# Design review: a minibinder for single-stranded DNA-binding protein

The surface this binder covers consists of an exposed strand, the loops beside it and nearby stretches of helix. It belongs to the single-stranded DNA-binding protein of Enterobacterales, and the binder is a 67-residue miniprotein. Nothing here has been measured at the bench: the structures and all effects on binding are a model's predictions.

Target sequence: MQHNALVGRLITQPVVAVKDETRYCRFTVAELRKRNNNQTKIEFTAFDAAAKHIADNCLVGDTVSVDFIITNTIYESDGVNHHGYRFQATLVEFVAAGKQRREQESSRAGHGH

Starting binder sequence: GELKEYEVIFEYPGAEEPLKVTVIEDEEPEIYVKDNKVHIKFPNGVEIYARLAKGMRVIKKVTVTVN

Computed backbone of the complex, before any changes:
């Protein structure tokens, strides 16, 4: 059982790619808190409905809440195994508008979708 | 056809980094706007899209390797 969540600011725009009927989205969220001048930034991958949701509803600069799971990765390069982690976003929720969203919405003078 | 490496770059005001997606294909992609999104669709069925935003840029770079 894992319980992982991050609340932070989108520092890249979520972009969806569809390949072989698989929809995925990569995006990076920065924790707002800094520790010793370090800011934690996590690159997430979302799939299918989660990928569509964040790409449709979030803009770079927004504050979001990300529920995620961590899985091991292993790959071989030139006879050397490399070990790492993947961060899969399972749920992403909008928390607060960033500058880009506020400017865009003000410009259009319309109601949101 | 000749295989090419396409790098599609999405630049947004306020982003710390552009988002890049690499696709290897032998034909030009179709680029169009629909439902408040820019779409880049390749003949092999690969599709890339992102929400429109004021001041954004979408850049397509093509690299051809001569063997």
């Amino acid at each position: 059982m894992q319980h992982n969540a991050l609340v932070g600011r989108l520092i890249t725009q979520p972009v969806v790619a569809v390949k072989d009927e698989t929809r995925y989205c990569r995006f990076t969220v920065a924790e707002l808190r800094k520790r010793n001048n370090n800011q934690t930034k996590i690159e997430f991958t979302a799939f299918d409905a989660a990928a569509k949701h964040i790409a449709d509803n979030c803009l770079v600069g927004d504050t979001v809440s990300v529920d995620f799971i961590i899985t091991n990765t292993i790959y071989e390069s030139d006879g050397v195994n490399h070990h790492g982690y993947r961060f899969q976003a399972t749920l992403v929720e909008f928390v607060a508008a960033g500058k880009q969203r506020r400017e865009q919405e003000s410009s259009r003078a319309g109601h949101g979708h | 056809g000749e295989l090419k490496e396409y790098e599609v770059i999405f630049e947004y005001p306020g982003a710390e980094e552009p988002l890049k997606v690499t696709v290897i294909e032998d034909e030009e992609p179709e680029i169009y706007v629909k439902d408040n999104k820019v779409h880049i669709k390749f003949p092999n069925g690969v599709e890339i899209y992102a929400r429109l935003a004021k001041g954004m840029r979408v850049i397509k770079k093509v690299t051809v390797t001569v063997n």

Each round makes one change to the running best and is compared with it. A change is carried forward only if the variant ranks higher.

## The binder's fifth strand and adjoining loop

Round 1 makes Leu52His, in the loop after the binder's fifth strand, and the change is expected to hurt. Neither the starting design nor this variant can be placed on the target with confidence, so there are no reliable contacts to explain the difference. The starting design remains the running best.

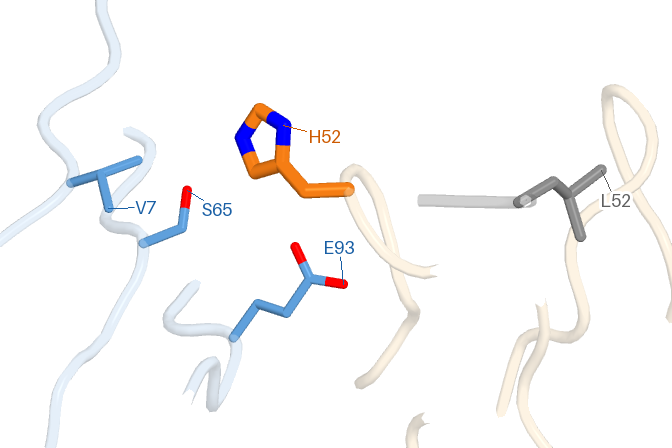
Leu52His, with the old binder laid onto the new pose, showing the old side chain in gray, the new one in orange and target Val7, Ser65 and Glu93 in blue. Only one of the repeated predictions is pictured each time, with dashes for its possible hydrogen bonds; the text counts only contacts that most of the models share.

Ile48Leu, on the fifth strand itself, comes in round 2 and is expected to help. The binder now takes a definite position in the model, with its Leu48 resting against Ala17 on the target's exposed strand. Isoleucine and leucine are equal in size and similarly hydrophobic, so the difference probably lies in shape. Leucine branches farther from the backbone, which may let it fit better over the small alanine. This variant becomes the running best.

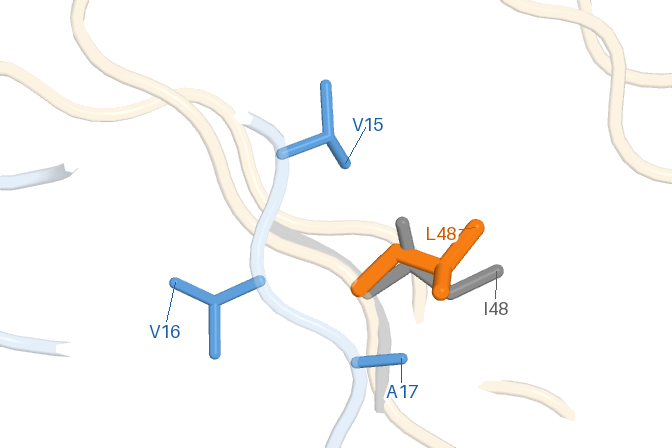
Ile48Leu beside target Val15, Val16 and Ala17.

## Around target Ile11 and Asp56

In round 3, the binder loop change Ala15Glu is expected to hurt badly. The alanine only grazes target Ile11, Thr12 and Val60, yet with glutamate in its place the model no longer settles on a binding position. A residue with little contact can still have little room, and a longer, charged side chain may be hard to fit beside this largely nonpolar patch. The binder keeps Ala15.

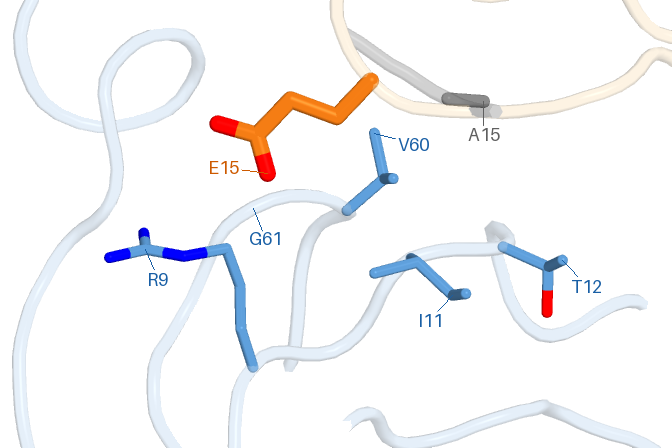
Ala15Glu with target Arg9, Ile11, Thr12, Val60 and Gly61.

Round 4 introduces Lys37Met on the binder's fourth strand, which is expected to help. The lysine lies against target Asp56, a helix residue, and forms a salt bridge with it. Methionine keeps the contact without the charge pairing, and elsewhere binder Tyr12 loses touch with target Val60. These losses do not explain the gain, although exposed salt bridges are often worth little because water solvates both partners well. Met37 joins Leu48 in the running best.

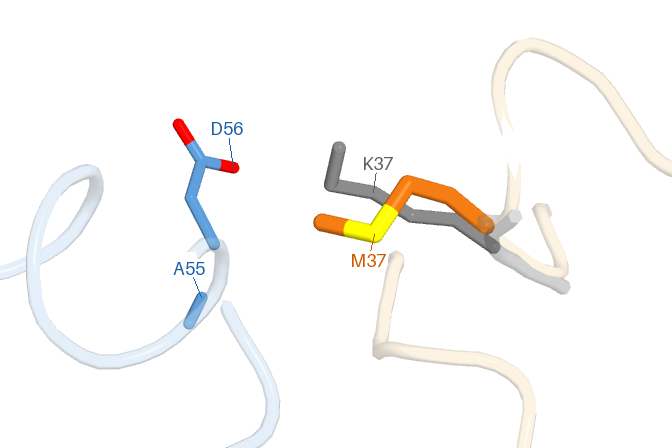
Lys37Met next to target Ala55 and Asp56.

Glu16Lys reverses a charge in a binder loop in round 5, and is expected to hurt. Both residues lie against target Ile11 and share a backbone-to-backbone hydrogen bond with it. Glutamate also forms a salt bridge with target Lys41, whereas lysine brings a positive charge close to that residue. Trading attraction for repulsion is the likely cost, and binder Glu16 stays.

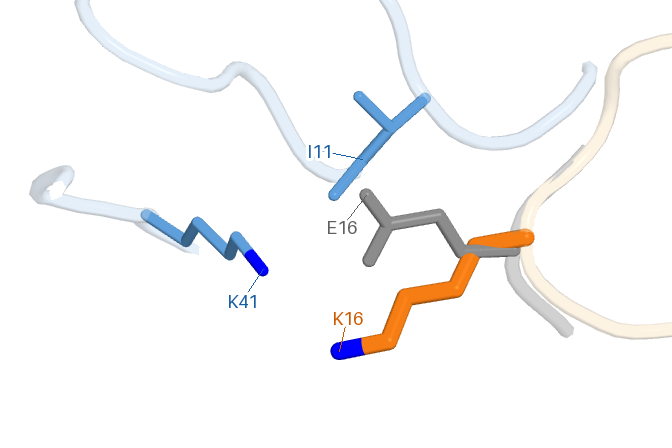
Glu16Lys with target Ile11 and Lys41.

## The target's exposed strand and its flanks

Round 6 places Ala50Pro in the binder's fifth strand, where it is expected to hurt a great deal. Alanine sits against target Val15, while the proline variant has no dependable placement. Proline lacks a backbone amide hydrogen and restricts backbone angles, so it plausibly distorts the strand that runs alongside the target. The change is dropped.

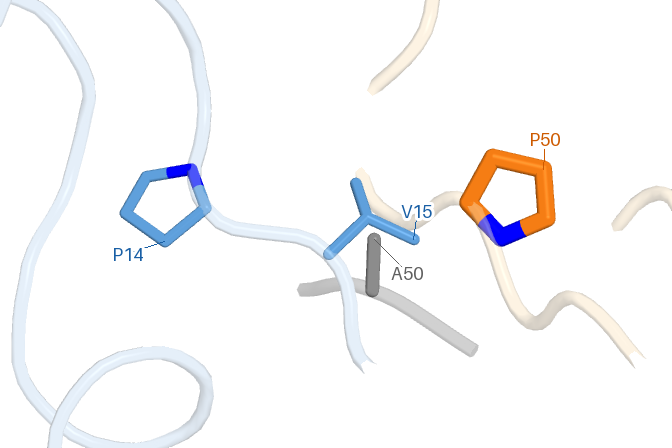
Ala50Pro beside target Pro14 and Val15.

Ala53Trp, in the loop beyond that strand, is expected to hurt severely in round 7. Alanine makes only glancing contact with target Leu59, Gln100 and Gln104. Tryptophan presses against these residues and target Val60, and binder Tyr12 gains contact with target Val15. However, binder Met37 leaves target Asp56, binder Tyr49 no longer rests on target Val16, and binder Lys54 loses its backbone hydrogen bond to target Gln100. The bulky ring seems to win its local contacts by shifting the rest of the interface, and the binder retains Ala53.

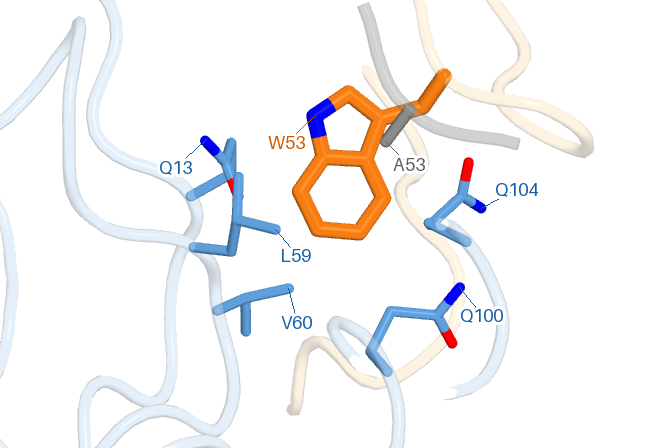
Ala53Trp among target Gln13, Leu59, Val60, Gln100 and Gln104.

Round 8 tries Glu16Trp, and this loop change is expected to hurt. Tryptophan preserves the backbone hydrogen bond and the contact with target Ile11, and it spreads onto target Ala30, Gln39 and Lys41. It cannot form glutamate's salt bridge with that lysine, which suggests that a complementary charge matters more here than covering extra surface. The running best is unchanged.

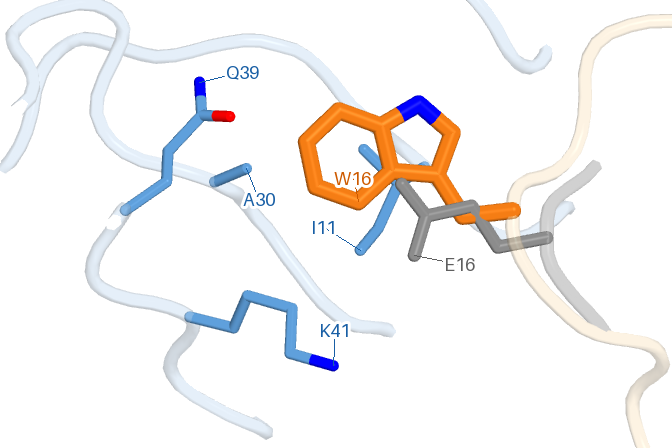
Glu16Trp with target Ile11, Ala30, Gln39 and Lys41.

On the binder's fifth strand, Arg51His is expected to hurt in round 9. Arginine lies along target Leu59 and donates a hydrogen bond to the backbone of target Asp56, though its charge sits near that of target Arg101. Histidine touches Asp56 and Leu59 and avoids the like-charge pairing, but the hydrogen bond is gone. The shorter side chain may be unable to reach the target's backbone at a suitable angle. Arg51 remains in the binder.

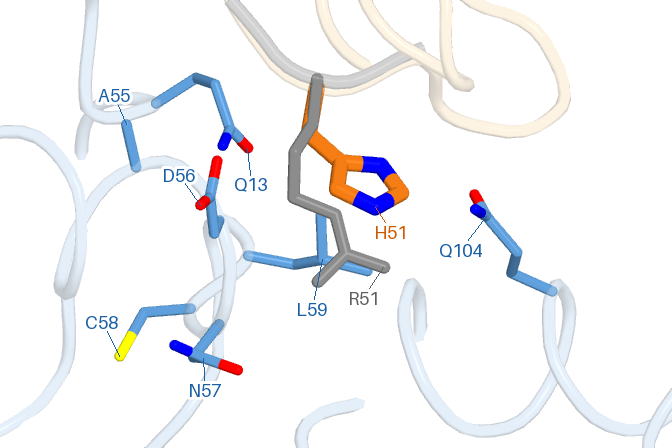
Arg51His beside the target stretch from Ala55 to Leu59, with target Gln13 and Gln104.

## The target loop from Ile11 to Val15

Round 10 removes a hydroxyl from a binder loop with Tyr12Phe, and is expected to make little difference. Both rings lie against target Gln13, and phenylalanine also reaches target Val15. The hydroxyl appears dispensable, but the added contact brings no clear predicted benefit, so the binder keeps Tyr12.

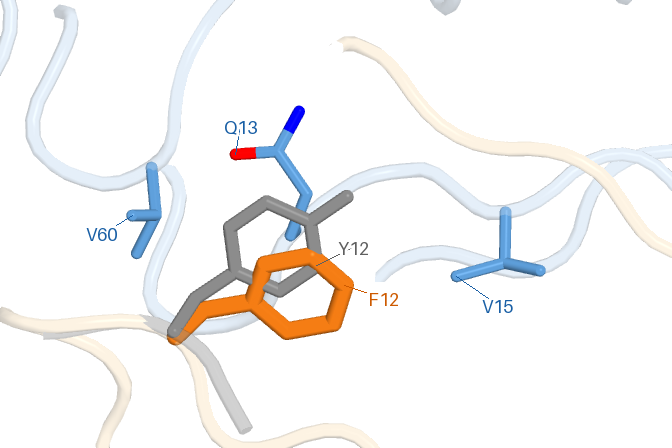
Tyr12Phe with target Gln13, Val15 and Val60.

Leu19Ser, on the binder's second strand, is expected to help in round 11. Leucine makes a hydrophobic contact with target Val15, which serine exchanges for a hydrogen bond to the backbone of target Gln13. Binder Met37 also loses its contact with target Asp56. Loops often leave backbone groups free to pair, and a short hydroxyl side chain may suit this one better than a larger nonpolar group does. Ser19 is carried forward with Leu48 and Met37.

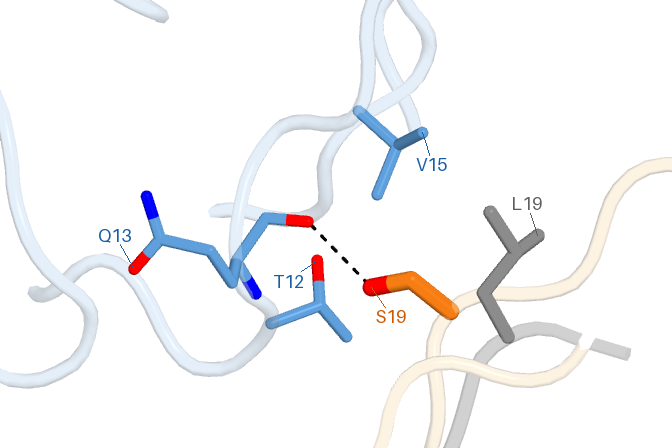
Leu19Ser beside target Thr12, Gln13 and Val15.

Round 12 takes that side chain away with Ser19Gly, a change expected to hurt. The hydrogen bond to target Gln13 disappears, leaving only a faint contact with target Val15. Since both leucine and glycine rank below serine, its advantage probably comes from the hydroxyl more than from small size. Glycine may also loosen the strand. The binder keeps Ser19.

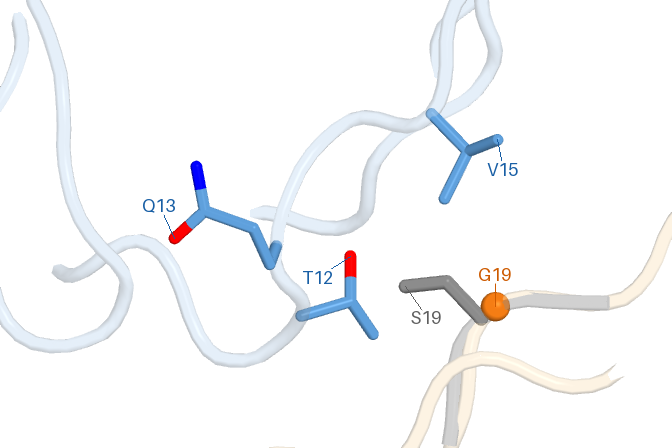
Ser19Gly with target Thr12, Gln13 and Val15.

In round 13, the loop change Ala15Thr is expected to hurt sharply. Where alanine brushes target Ile11, Thr12 and Val60, threonine sits firmly against Val60. Binder Val21 gains contact with target Val15 and binder Met37 returns to target Asp56, but binder Glu16 loses its backbone hydrogen bond with target Ile11. Together with Ala15Glu, this suggests that a side chain larger than alanine keeps the binder and target loops from pairing closely. The variant is set aside.

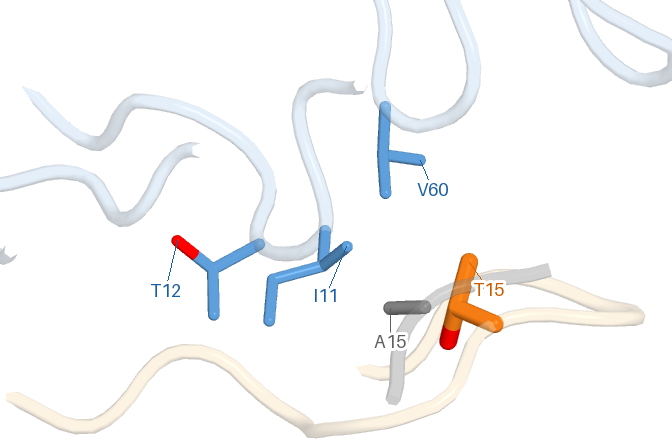
Ala15Thr next to target Ile11, Thr12 and Val60.

## Backbone pairing at target Val18 and Ile11

Glu47Leu, on the binder's fifth strand, is expected neither to help nor to hurt in round 14. Either residue makes the same backbone-to-backbone hydrogen bond with target Val18. That bond does not involve the side chain, which is probably why an acid and a hydrophobe serve about equally well. Glu47 stays in the running best.

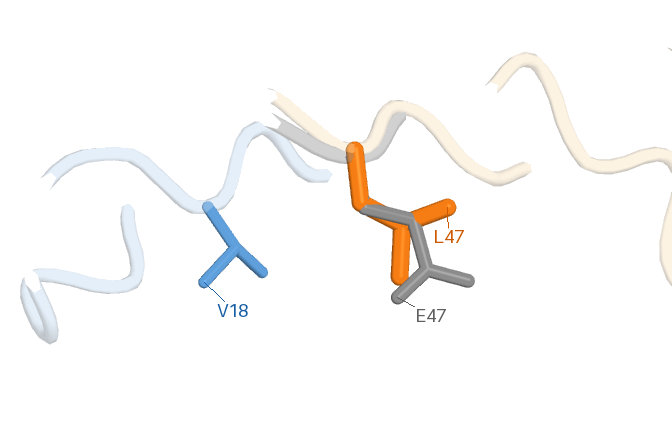
Glu47Leu opposite target Val18.

Round 15 shortens a loop side chain with Glu16Asp, and predicted binding stays about the same. Aspartate retains the backbone hydrogen bond and contact with target Ile11, along with the salt bridge to target Lys41. Binder Glu17 newly touches target Thr12, and binder Val21 touches target Val15, without evident benefit. Both acids work where lysine and tryptophan fall short, supporting the inference that negative charge is what counts. The running best keeps Glu16.

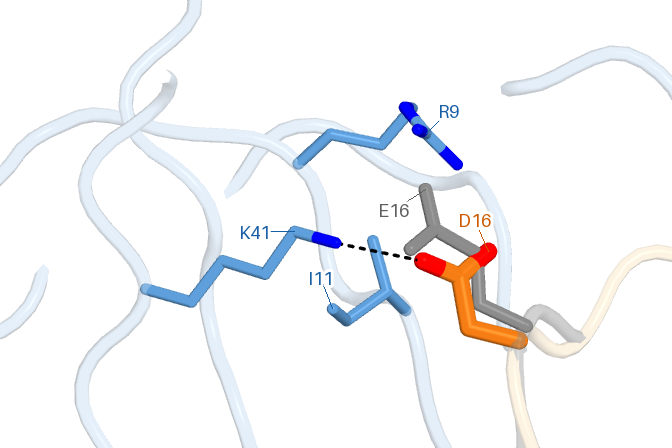
Glu16Asp with target Arg9, Ile11 and Lys41.

## The target's helical rim

In round 16, Lys54Tyr in the loop after the binder's fifth strand is expected to have little effect. Lysine and tyrosine alike only skim target Gln100 and Ser107. New contacts appear elsewhere, between binder Val21 and target Val15 and between binder Tyr49 and target Val18, but the ranking hardly moves. This side chain seems too peripheral to matter much, and the binder retains Lys54.

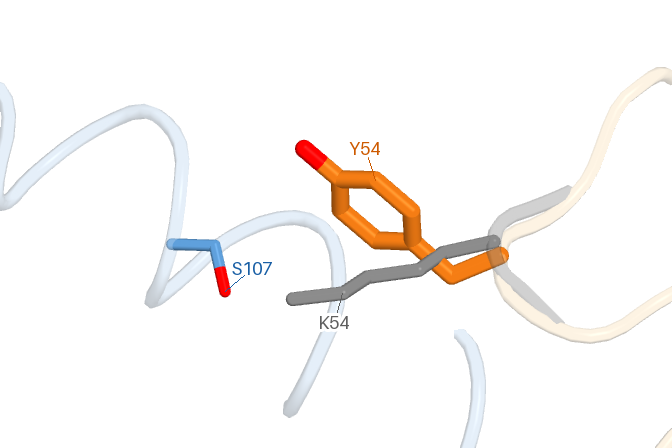
Lys54Tyr near target Ser107.

Round 17 puts Arg51Trp on the fifth strand, and is expected to leave binding much as it is. Arginine's hydrogen bond to the backbone of target Asp56 gives way to one between tryptophan and the backbone of target Ala55. The ring keeps the contact with target Leu59 and also lies against target Asp56, Asn57 and Arg101, with no like-charge pairing. Histidine lacks such a hydrogen bond and fares worse, so reaching the backbone of this helix may matter more than charge or added contact. The change is not carried forward.

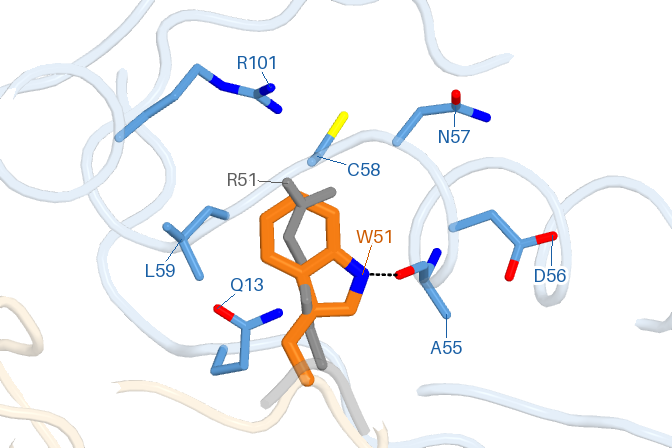
Arg51Trp beside the target stretch from Ala55 to Leu59, with target Gln13 and Arg101.

## The whole interface

The best design overall is Leu19Ser/Lys37Met/Ile48Leu. It is predicted to bind far better than the starting design, and its interface is modelled with confidence.

Its sequence: GELKEYEVIFEYPGAEEPSKVTVIEDEEPEIYVKDNMVHIKFPNGVELYARLAKGMRVIKKVTVTVN

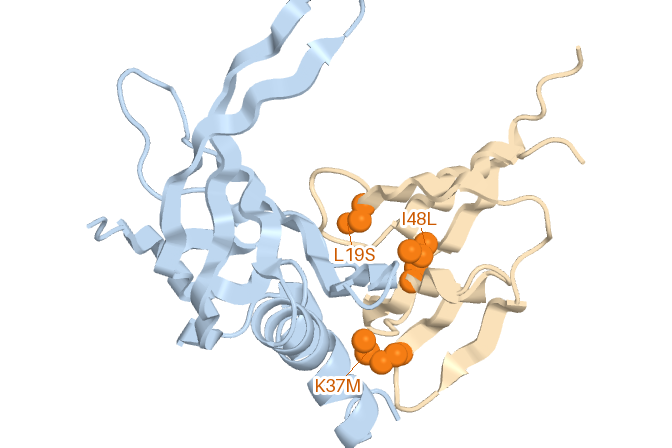
The whole complex, with the target in pale blue, the binder in pale orange and the Leu19Ser/Lys37Met/Ile48Leu side chains as orange spheres.

## What this target wants from a binder

The predictions favor a binder strand paired with the target's exposed strand, through backbone hydrogen bonds from binder Glu47 to target Val18 and from binder Tyr49 to target Val16. Along this binder strand, leucine is preferred to isoleucine at position 48, over target Ala17, and alanine is strongly preferred to proline at position 50, against target Val15. Binder Tyr49 also hydrogen bonds to target Arg23, while binder Val46 and Phe10 rest on target Lys19 and Val15 respectively, though no round varies these binder residues.

On either side of the strand, the predictions favor well-placed polar contacts. Binder position 16 does best with an acid facing target Lys41 while its backbone pairs with target Ile11. Position 19 suits a serine that bonds to the backbone of target Gln13. Position 51 suits a long hydrogen-bond donor, arginine or tryptophan, that lies on target Leu59 and reaches the backbone at target Ala55 or Asp56. Methionine is favored over lysine at binder position 37 for reasons the contacts leave open, and positions 12, 47 and 54 tolerate the alternatives tried.

The changes most strongly disfavored in the binder are a side chain larger than alanine at position 15, proline at position 50 and a bulky ring at position 53. Predicted binding also suffers when position 16 loses its negative charge, or when position 19 or 51 loses its hydrogen bond to the target's backbone.